# An antibody Fv against a TF-B3 domain

The target is a TF-B3 domain-containing protein from *Nyssa sinensis*: MNGRELSFKKKLSSTDVNRNLEIPRSRARHLPAGNQTMRVLEQNGRPWLLKCSRRRGGRRYLTDQWRDFVRTVTPRKGDILRFYYSAADVFRLDPLAL

The starting Fv, numbered sequentially along each chain: VH: QVQLVQSGAEVKKPGSSVKVSCKASGYTFEISVDHWVRQAPGQGLEWIGYILAEAGYTEYNQKFKDKATITADESTNTAYMELSSLRSEDTAVYYCARTGPYFDYWGQGTLVTVSS VL: DIQMTQSPSTLSASVGDRVTITCSASSSVYSVHWYQQKPGKAPKLLIYTTKNLQSGVPARFSGSGSGTEFTLTISSLQPDDFATYYCHQNKFVPGTFGQGTKVEVK

Folding the sequences together gives this model.
């Protein structure tokens, strides 16, 4: 059926693209406890294991496979990524929208 | 090691349906997706669709949206594809493939022959 | 849909030859995967994301390219390498395969 609940969306900054994606502090829902892996599925069926890393000040970032994701998916500054929580603790990623 | 075993060959009449199974055994991955791909005799490969069994999430090639229905049974680690309203041009080998971030494994293929 | 066009469609070669197969995409896809298929067998992944050898694939296989133009190279063809080769893009739904390149004995 489908994951309906938006976990978070992010308008990508230059830092997100060039380093790690910073997860917005407000309204992010269903994120795993610090330093655990988010299982993410693109519409095309490509799965990703994106580590949700907790940093100073309680800020959270997507790390590990995030750099591979950027090289493969080629998102740009200003693109909006939408992560939806789905059943079985898997996040779905909408196609890029600008 | 992961092994995918598909159901046996089928001979079907036009207008009927067929359901192909793909049972996985061996190592369980943190995330994997089951794809279906077909190959008509002497032709190349066409992607049909996939299922993420844990969530029941499917995606289809628009070409096959009204032809194929992909399902799965997590308790038996088996994916299924049903083809409806069979026609002679549906004659092909149908493969399942299980993919993850850095791997894929393929079943042996199932020949579906549609003839009167 | 992104069309993937391989060249050549058929290639006659001898053991020891350097073999080059190209794959052209109708729009930029940034990366492709390469598969080998022998008669009566399922496709086997050789190279993922343009240049990365899958585990167990001999070093004589290599891949390169970007954007719309990609290449699979076999540096010194071996008897086991006579097969059909497919490129595959999966950036856009539906993922699509090239029409295949059959490498056969000269």
């Amino acid at each position: 059926m489908n994951g309906r609940e938006l976990s978070f969306k992010k308008k990508l900054s230059s830092t997100d693209v060039n380093r790690n994606l910073e997860i917005p502090r407000s309204r992010a829902r269903h994120l795993p406890a610090g330093n655990q892996t988010m299982r993410v599925l693109e519409q095309n069926g490509r799965p990703w294991l994106l580590k949700c890393s907790r940093r100073r000040g309680g800020r959270r970032y997507l790390t590990d496979q995030w750099r591979d994701f950027v090289r493969t998916v080629t998102p740009r500054k200003g693109d909006i990524l939408r992560f939806y929580y789905s059943a079985a603790d898997v996040f779905r990623l909408d196609p890029l929208a600008l | 090691q992961v092994q995918l075993v598909q159901s046996g060959a089928e001979v079907k009449k036009p207008g009927s349906s067929v359901k192909v199974s793909c049972k996985a055994s061996g190592y369980t991955f943190e995330i994997s997706v089951d794809h279906w791909v077909r190959q008509a005799p002497g032709q190349g490969l066409e992607w049909i669709g996939y299922i993420l069994a844990e969530a029941g999430y499917t995606e289809y090639n628009q070409k096959f949206k009204d032809k194929a229905t992909i399902t799965a049974d997590e308790s038996t680690n088996t994916a299924y594809m049903e083809l409806s309203s069979l026609r002679s041009e549906d004659t092909a080998v149908y493969y399942c493939a299980r993919t993850g971030p850095y791997f894929d494994y393929w079943g042996q293929g199932t020949l579906v022959t549609v003839s009167s | 849909d992104i069309q993937m066009t391989q060249s050549p469609s058929t290639l006659s070669a001898s053991v020891g030859d350097r073999v080059t197969i190209t794959c052209s995409a109708s729009s930029s896809v940034y990366s492709v995967h390469w598969y080998q298929q022998k008669p009566g067998k399922a496709p086997k992944l050789l190279i993922y994301t343009t240049k990365n050898l899958q585990s167990g694939v001999p070093a004589r296989f290599s891949g390169s390219g970007s954007g719309t133009e990609f290449t699979l190279t076999i540096s010194s063809l071996q008897p086991d390498d006579f097969a059909t080769y497919y490129c595959h893009q999966n950036k856009f739904v539906p993922g699509t395969f090239g029409q295949g390149t059959k490498v056969e004995v000269k």

All structures and binding outcomes here are computed predictions, and none has been measured.

## The heavy-chain loops and their light-chain neighbors

The first candidate combines heavy-chain Y57F and Y102F with light-chain K91N and V93E. Y57 rests on target L41 and R92, Y102 hydrogen-bonds to target D68, K91 grazes target N44, and V93 meets target Q43 and N44. The predicted effect on binding is neutral, and the parent sequence stays. Both phenylalanines pack against the target and E93 pairs with target R92, so new contacts may offset the lost hydrogen bond.

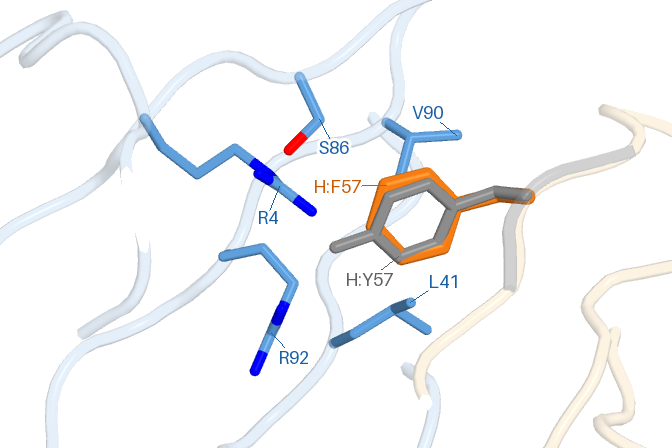
Heavy-chain Y57F near target L41, S86, V90 and R92, with the old side chain gray, the new one orange and target residues blue. Throughout, dashed lines are the polar contacts of just the one model drawn; some don't hold up in repeat predictions, and the text doesn't count them.

Next come heavy-chain I31V and Y102G with light-chain T49S and K91F. I31 packs against target R39, P47 and L49, Y102 bonds to target D68, K91 brushes target N44, and T49 has no stable partner. This candidate should bind far less avidly than the parent sequence. No reliable pose emerges; shrinking the side chains at 31 and 102 may remove too much contact surface.

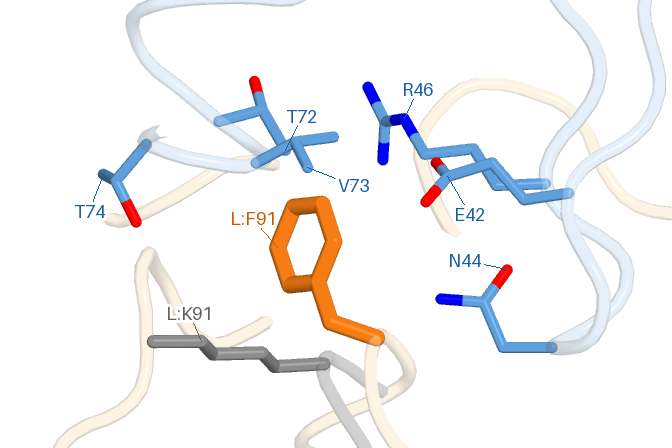
Light-chain K91F, overlaid on the parent pose near target N44, R46 and T72.

Heavy-chain I31G removes that same isoleucine side chain, while light-chain Y30R replaces a tyrosine grazing target T74. Here the swaps sharply lower predicted binding. R30 bonds to the target T74 backbone and pairs with target D79, but G31 only skims target P47 and L49. The polar gains apparently cannot replace the hydrophobic packing.

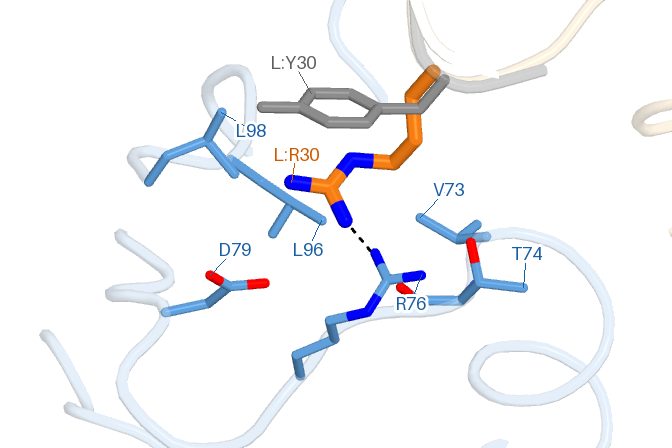
Light-chain Y30R near target T74, R76 and D79.

## Around target N44 and G45

Heavy-chain V33Y and light-chain Y30W enlarge residues with little contact, V33 at target L41 and G45 and Y30 at target T74. The predicted effect is strongly unfavorable. The model finds no dependable pose, perhaps because one of the larger rings does not fit.

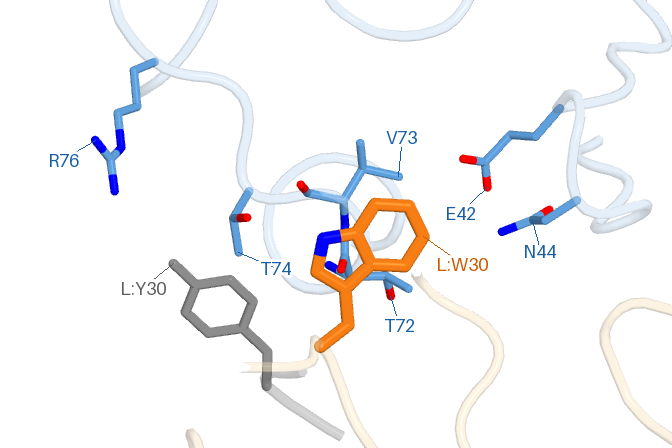
Light-chain Y30W, overlaid on the parent pose near target V73, T74 and R76.

Another candidate changes the same valine with heavy-chain V33T and adds light-chain N90Q, where N90 packs on target N44 and makes a backbone hydrogen bond with it. It should bind more avidly than the parent sequence, and it becomes the new parent. Q90 preserves the old contacts, while T33 packs on target P47 and hydrogen-bonds to the target G45 backbone. Threonine offers a hydroxyl at about valine's size, a plausible benefit, although the swaps are not separated. Heavy-chain E59 also gains a salt bridge to target R92.

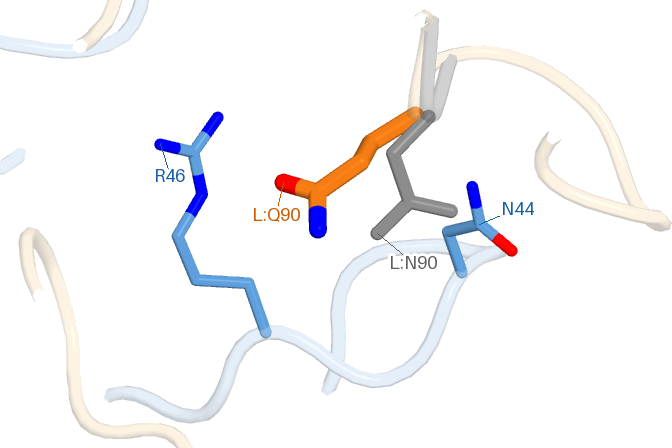
Light-chain N90Q beside target N44 and R46.

Heavy-chain I31V and S32V now join light-chain T49M and G95Y. In this parent, I31 lies against target R39, P47, W48 and L49, S32 skims target P47, T49 meets target T72, and G95 makes a backbone hydrogen bond with target N44. Here predicted binding falls steeply. With no credible pose the cause is uncertain, though trimming I31 or crowding the glycine site could contribute.

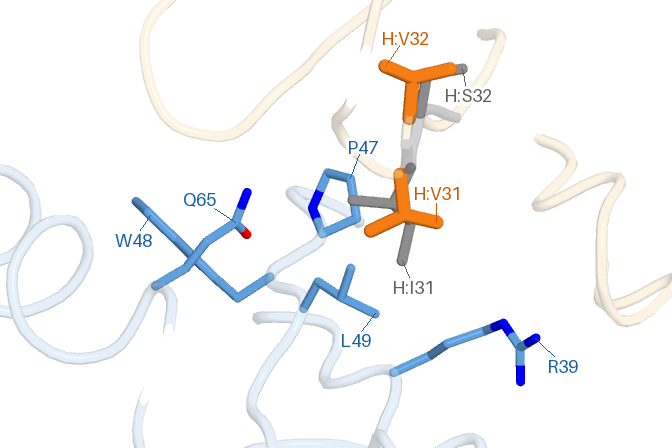
Heavy-chain I31V and S32V near target R39, P47, W48 and L49.

## Target L41 and the R46–L49 strand

The next candidate carries heavy-chain I31K, Y50N, Y57R and T99S. Besides the packing of I31, it alters Y50 on target L41, N44 and G45, Y57 on target L41, S86 and R92, and the slight touch of T99 on target P47. The expected effect on binding is very unfavorable. No trustworthy pose results, plausibly because hydrophobic surface is lost and positive charges arrive near target arginines.

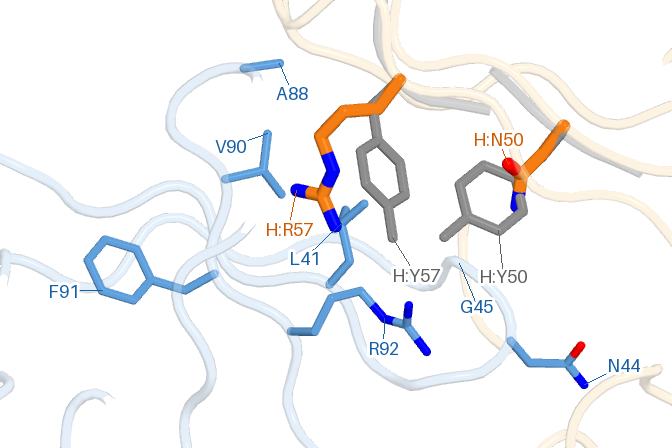
Heavy-chain Y57R and Y50N, overlaid on the parent pose near target L41, N44, G45 and R92.

Heavy-chain L52V shortens a leucine lying on target L41 and V90. It comes with T99V, G100L and P101V in CDR-H3, where T99 grazes target P47, G100 grazes target R46 and P47, and P101 rests on target W48. This candidate should bind less avidly than the parent sequence. The altered loop engages target R46, but V52 hardly reaches its partners and heavy-chain I31 loses its packing on target R39, P47 and W48. Those losses probably outweigh the gains.

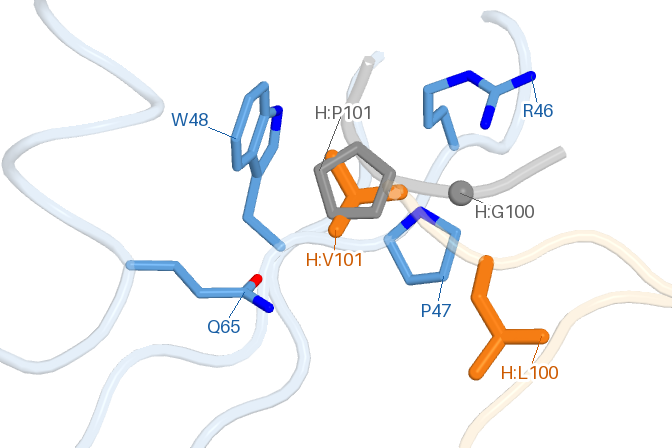
Heavy-chain P101V and G100L near target R46, P47 and W48.

Heavy-chain S32T and G100H change residues that skim target P47, while Y50W and Y57F exchange the rings flanking target L41. Here predicted binding holds steady, and the parent sequence is kept. T32 and H100 make only light contact. W50 retains the tyrosine's packing and bonds to the target Q43 backbone, while F57 shifts to target S86 and A87. Both sites seem able to accommodate another aromatic ring.

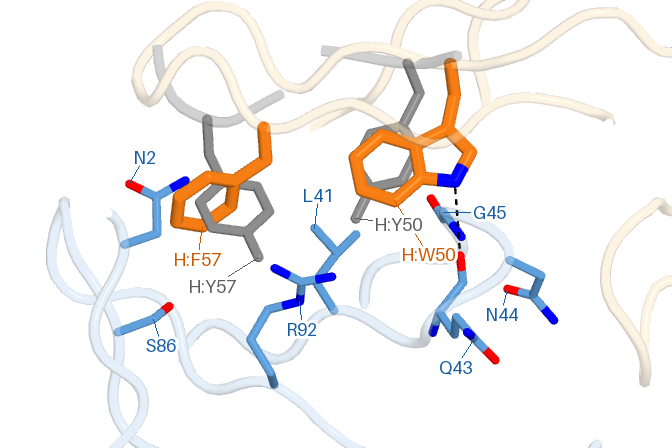
Heavy-chain Y50W and Y57F near target L41, Q43, G45 and S86.

## Target R39, R92 and the helix at D68

Heavy-chain E54R reverses a charge resting on target R39, and heavy-chain Y57H replaces the tyrosine that hydrogen-bonds to target R92. The computed effect is neutral, so neither swap is retained. H57 still packs on target L41 and R92. R54 sits near the like charge of target R39 but pairs with target D89, which may balance the repulsion.

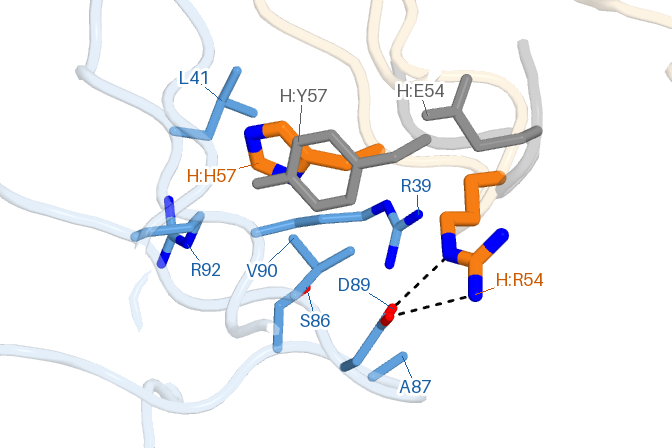
Heavy-chain Y57H and E54R near target R39, L41, D89 and R92.

Heavy-chain Y57F and Y102F return with light-chain F92S and V93G. Y57 lies on target L41, S86 and R92, Y102 on target W48 and D68, and V93 on target Q43, with F92 making only glancing contacts nearby. This candidate should bind about as avidly as the parent sequence, which stays. The phenylalanines preserve the packing, suggesting that the hydroxyls are dispensable, and the smaller light-chain residues give up little contact.

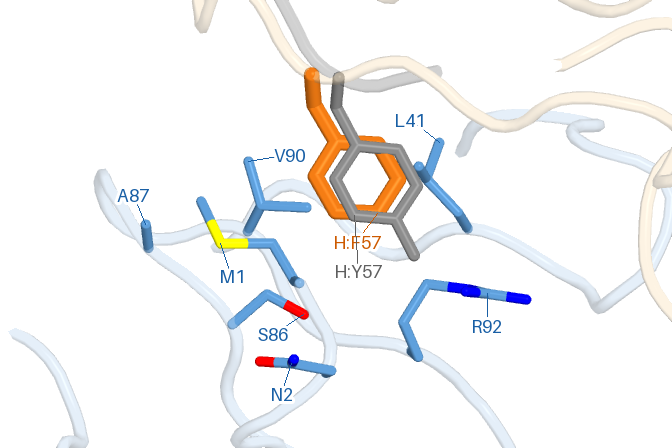
Heavy-chain Y57F beside target L41, S86, V90 and R92.

Heavy-chain I31D puts an acid in place of the isoleucine spanning target R39 and P47 to L49, and heavy-chain Y102F again alters the ring on target W48 and D68. Here predicted binding drops sharply. D31 forms a salt bridge with target R39 and still meets target L49, but leaves target P47 and W48. Since F102 keeps its contacts and is tolerated in other candidates, lost hydrophobic packing at 31 is the likelier cause.

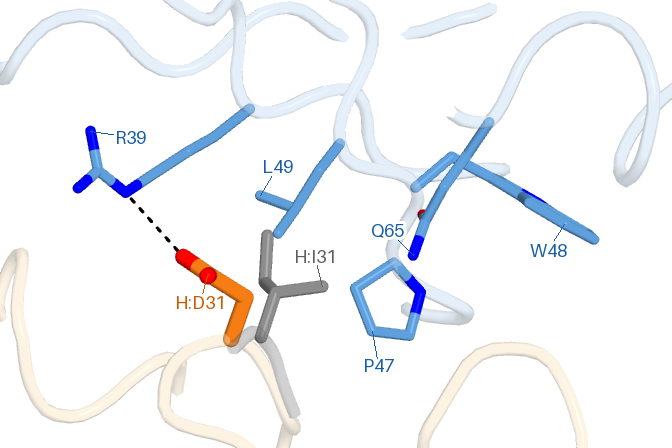
Heavy-chain I31D near target R39, P47, W48 and L49.

Heavy-chain Y57R and Y102S replace those same tyrosines, alongside light-chain T49I, at a contact with target T72, and light-chain P94D, at a faint contact with target N44. The predicted effect is strongly unfavorable. No convincing pose forms; losing both rings and placing arginine near target R92 are possible reasons.

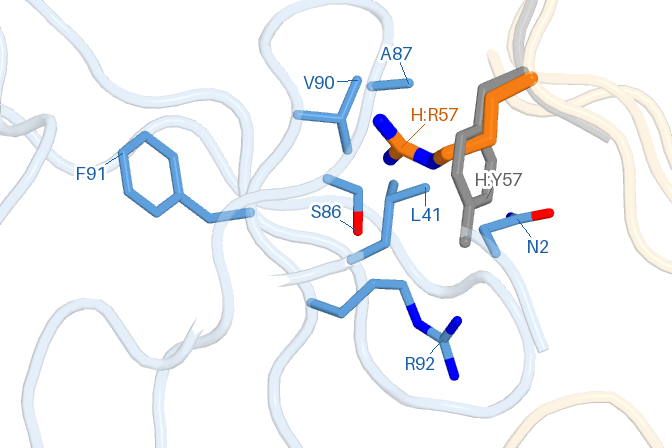
Heavy-chain Y57R, overlaid on the parent pose near target L41, V90 and R92.

## From target G45 to the C-terminal loop

Heavy-chain Y50S removes the ring over target L41, N44 and G45, and light-chain K91V replaces a lysine packed on target P95. This candidate should bind much less avidly than the parent sequence. S50 has no lasting contact, V91 only brushes the target, and heavy-chain I31, H35 and Y57 also lose interactions. The ring may therefore help seat its neighbors.

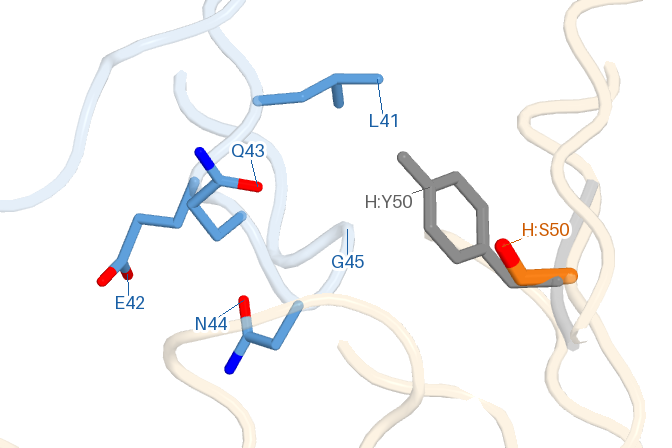
Heavy-chain Y50S near target L41, Q43, N44 and G45.

Heavy-chain E30R and Y102F are combined with light-chain Y30F and V93E. E30 touches target L49, Y102 meets target W48 and D68, and V93 meets target Q43. Y30 lies on target V73, P95, L96 and L98 and bonds to the L96 backbone. Here the swaps raise predicted binding, and all pass into the parent sequence. R30 keeps its packing and adds a salt bridge to target D64. Both phenylalanines retain most or all of their packing, while E93 makes little contact. The salt bridge is a likely contributor, though no candidate isolates it.

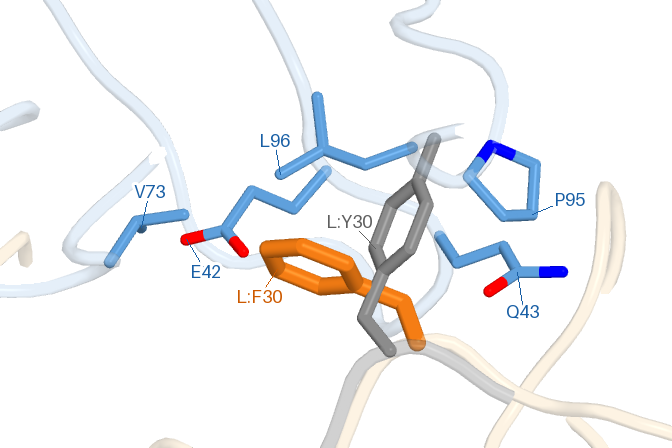
Light-chain Y30F near target V73, P95 and L96.

Light-chain F30Y restores the hydroxyl on the ring against target V73, P95 and L96, and light-chain K91N replaces a lysine now grazing target Q43. The predicted effect is neutral, leaving the parent sequence unchanged. Y30 bonds to the backbone of target L96 and A97 but leaves target V73, and N91 remains peripheral. Either ring appears to serve.

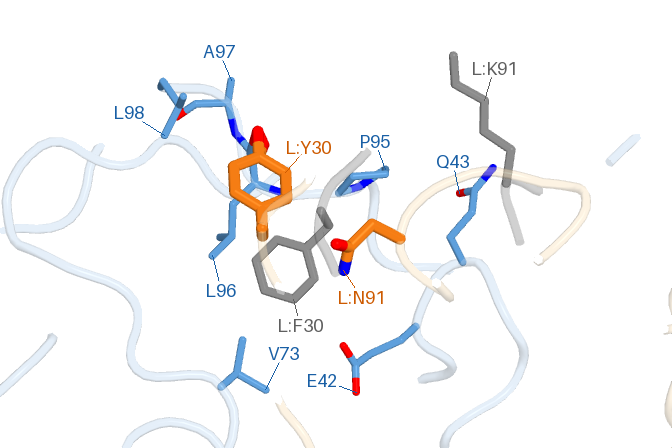
Light-chain F30Y and K91N near target Q43, V73, P95 and L96.

## The whole interface

The best design carries heavy-chain E30R, V33T and Y102F and light-chain Y30F, N90Q and V93E. It has a confidently modelled interface and is predicted to bind far better than the starting Fv.

Its sequence is: VH: QVQLVQSGAEVKKPGSSVKVSCKASGYTFRISTDHWVRQAPGQGLEWIGYILAEAGYTEYNQKFKDKATITADESTNTAYMELSSLRSEDTAVYYCARTGPFFDYWGQGTLVTVSS VL: DIQMTQSPSTLSASVGDRVTITCSASSSVFSVHWYQQKPGKAPKLLIYTTKNLQSGVPARFSGSGSGTEFTLTISSLQPDDFATYYCHQQKFEPGTFGQGTKVEVK

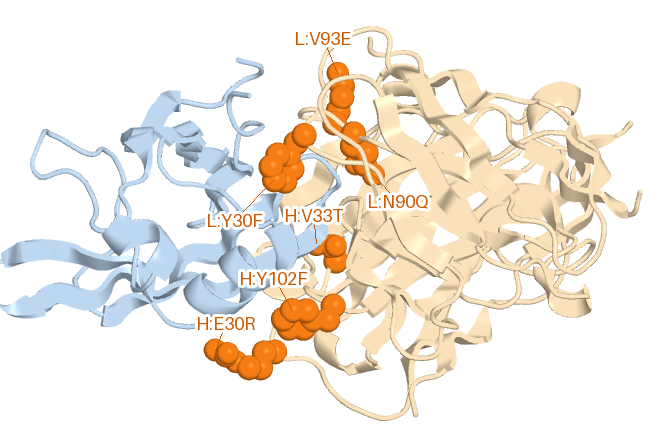
The final complex, with the target pale blue, the binder pale orange and side chains that differ from the start shown as orange spheres.

The predictions favor hydrophobic packing on target L41 and P47 to L49. On the heavy chain, this means isoleucine at 31, a large aromatic at 50, leucine at 52, an aromatic at 57, and phenylalanine or tyrosine at 102. Light-chain 30 suits phenylalanine or tyrosine against target P95 and L96.

Polar contacts complete the favored pattern: heavy-chain T33 to the target G45 backbone, heavy-chain R30 to target D64, heavy-chain E59 to target R92, and light-chain Q90 against target N44. Light-chain 91 to 93 and the charge at heavy-chain 54 appear more permissive.

Because the swaps come in groups, single-site lessons remain inferences. On the heavy chain, the predictions argue against shrinking or charging 31, adding bulk at 33, or giving up the rings at 50, 57 and 102, and they suggest that a new salt bridge is a poor trade for lost packing.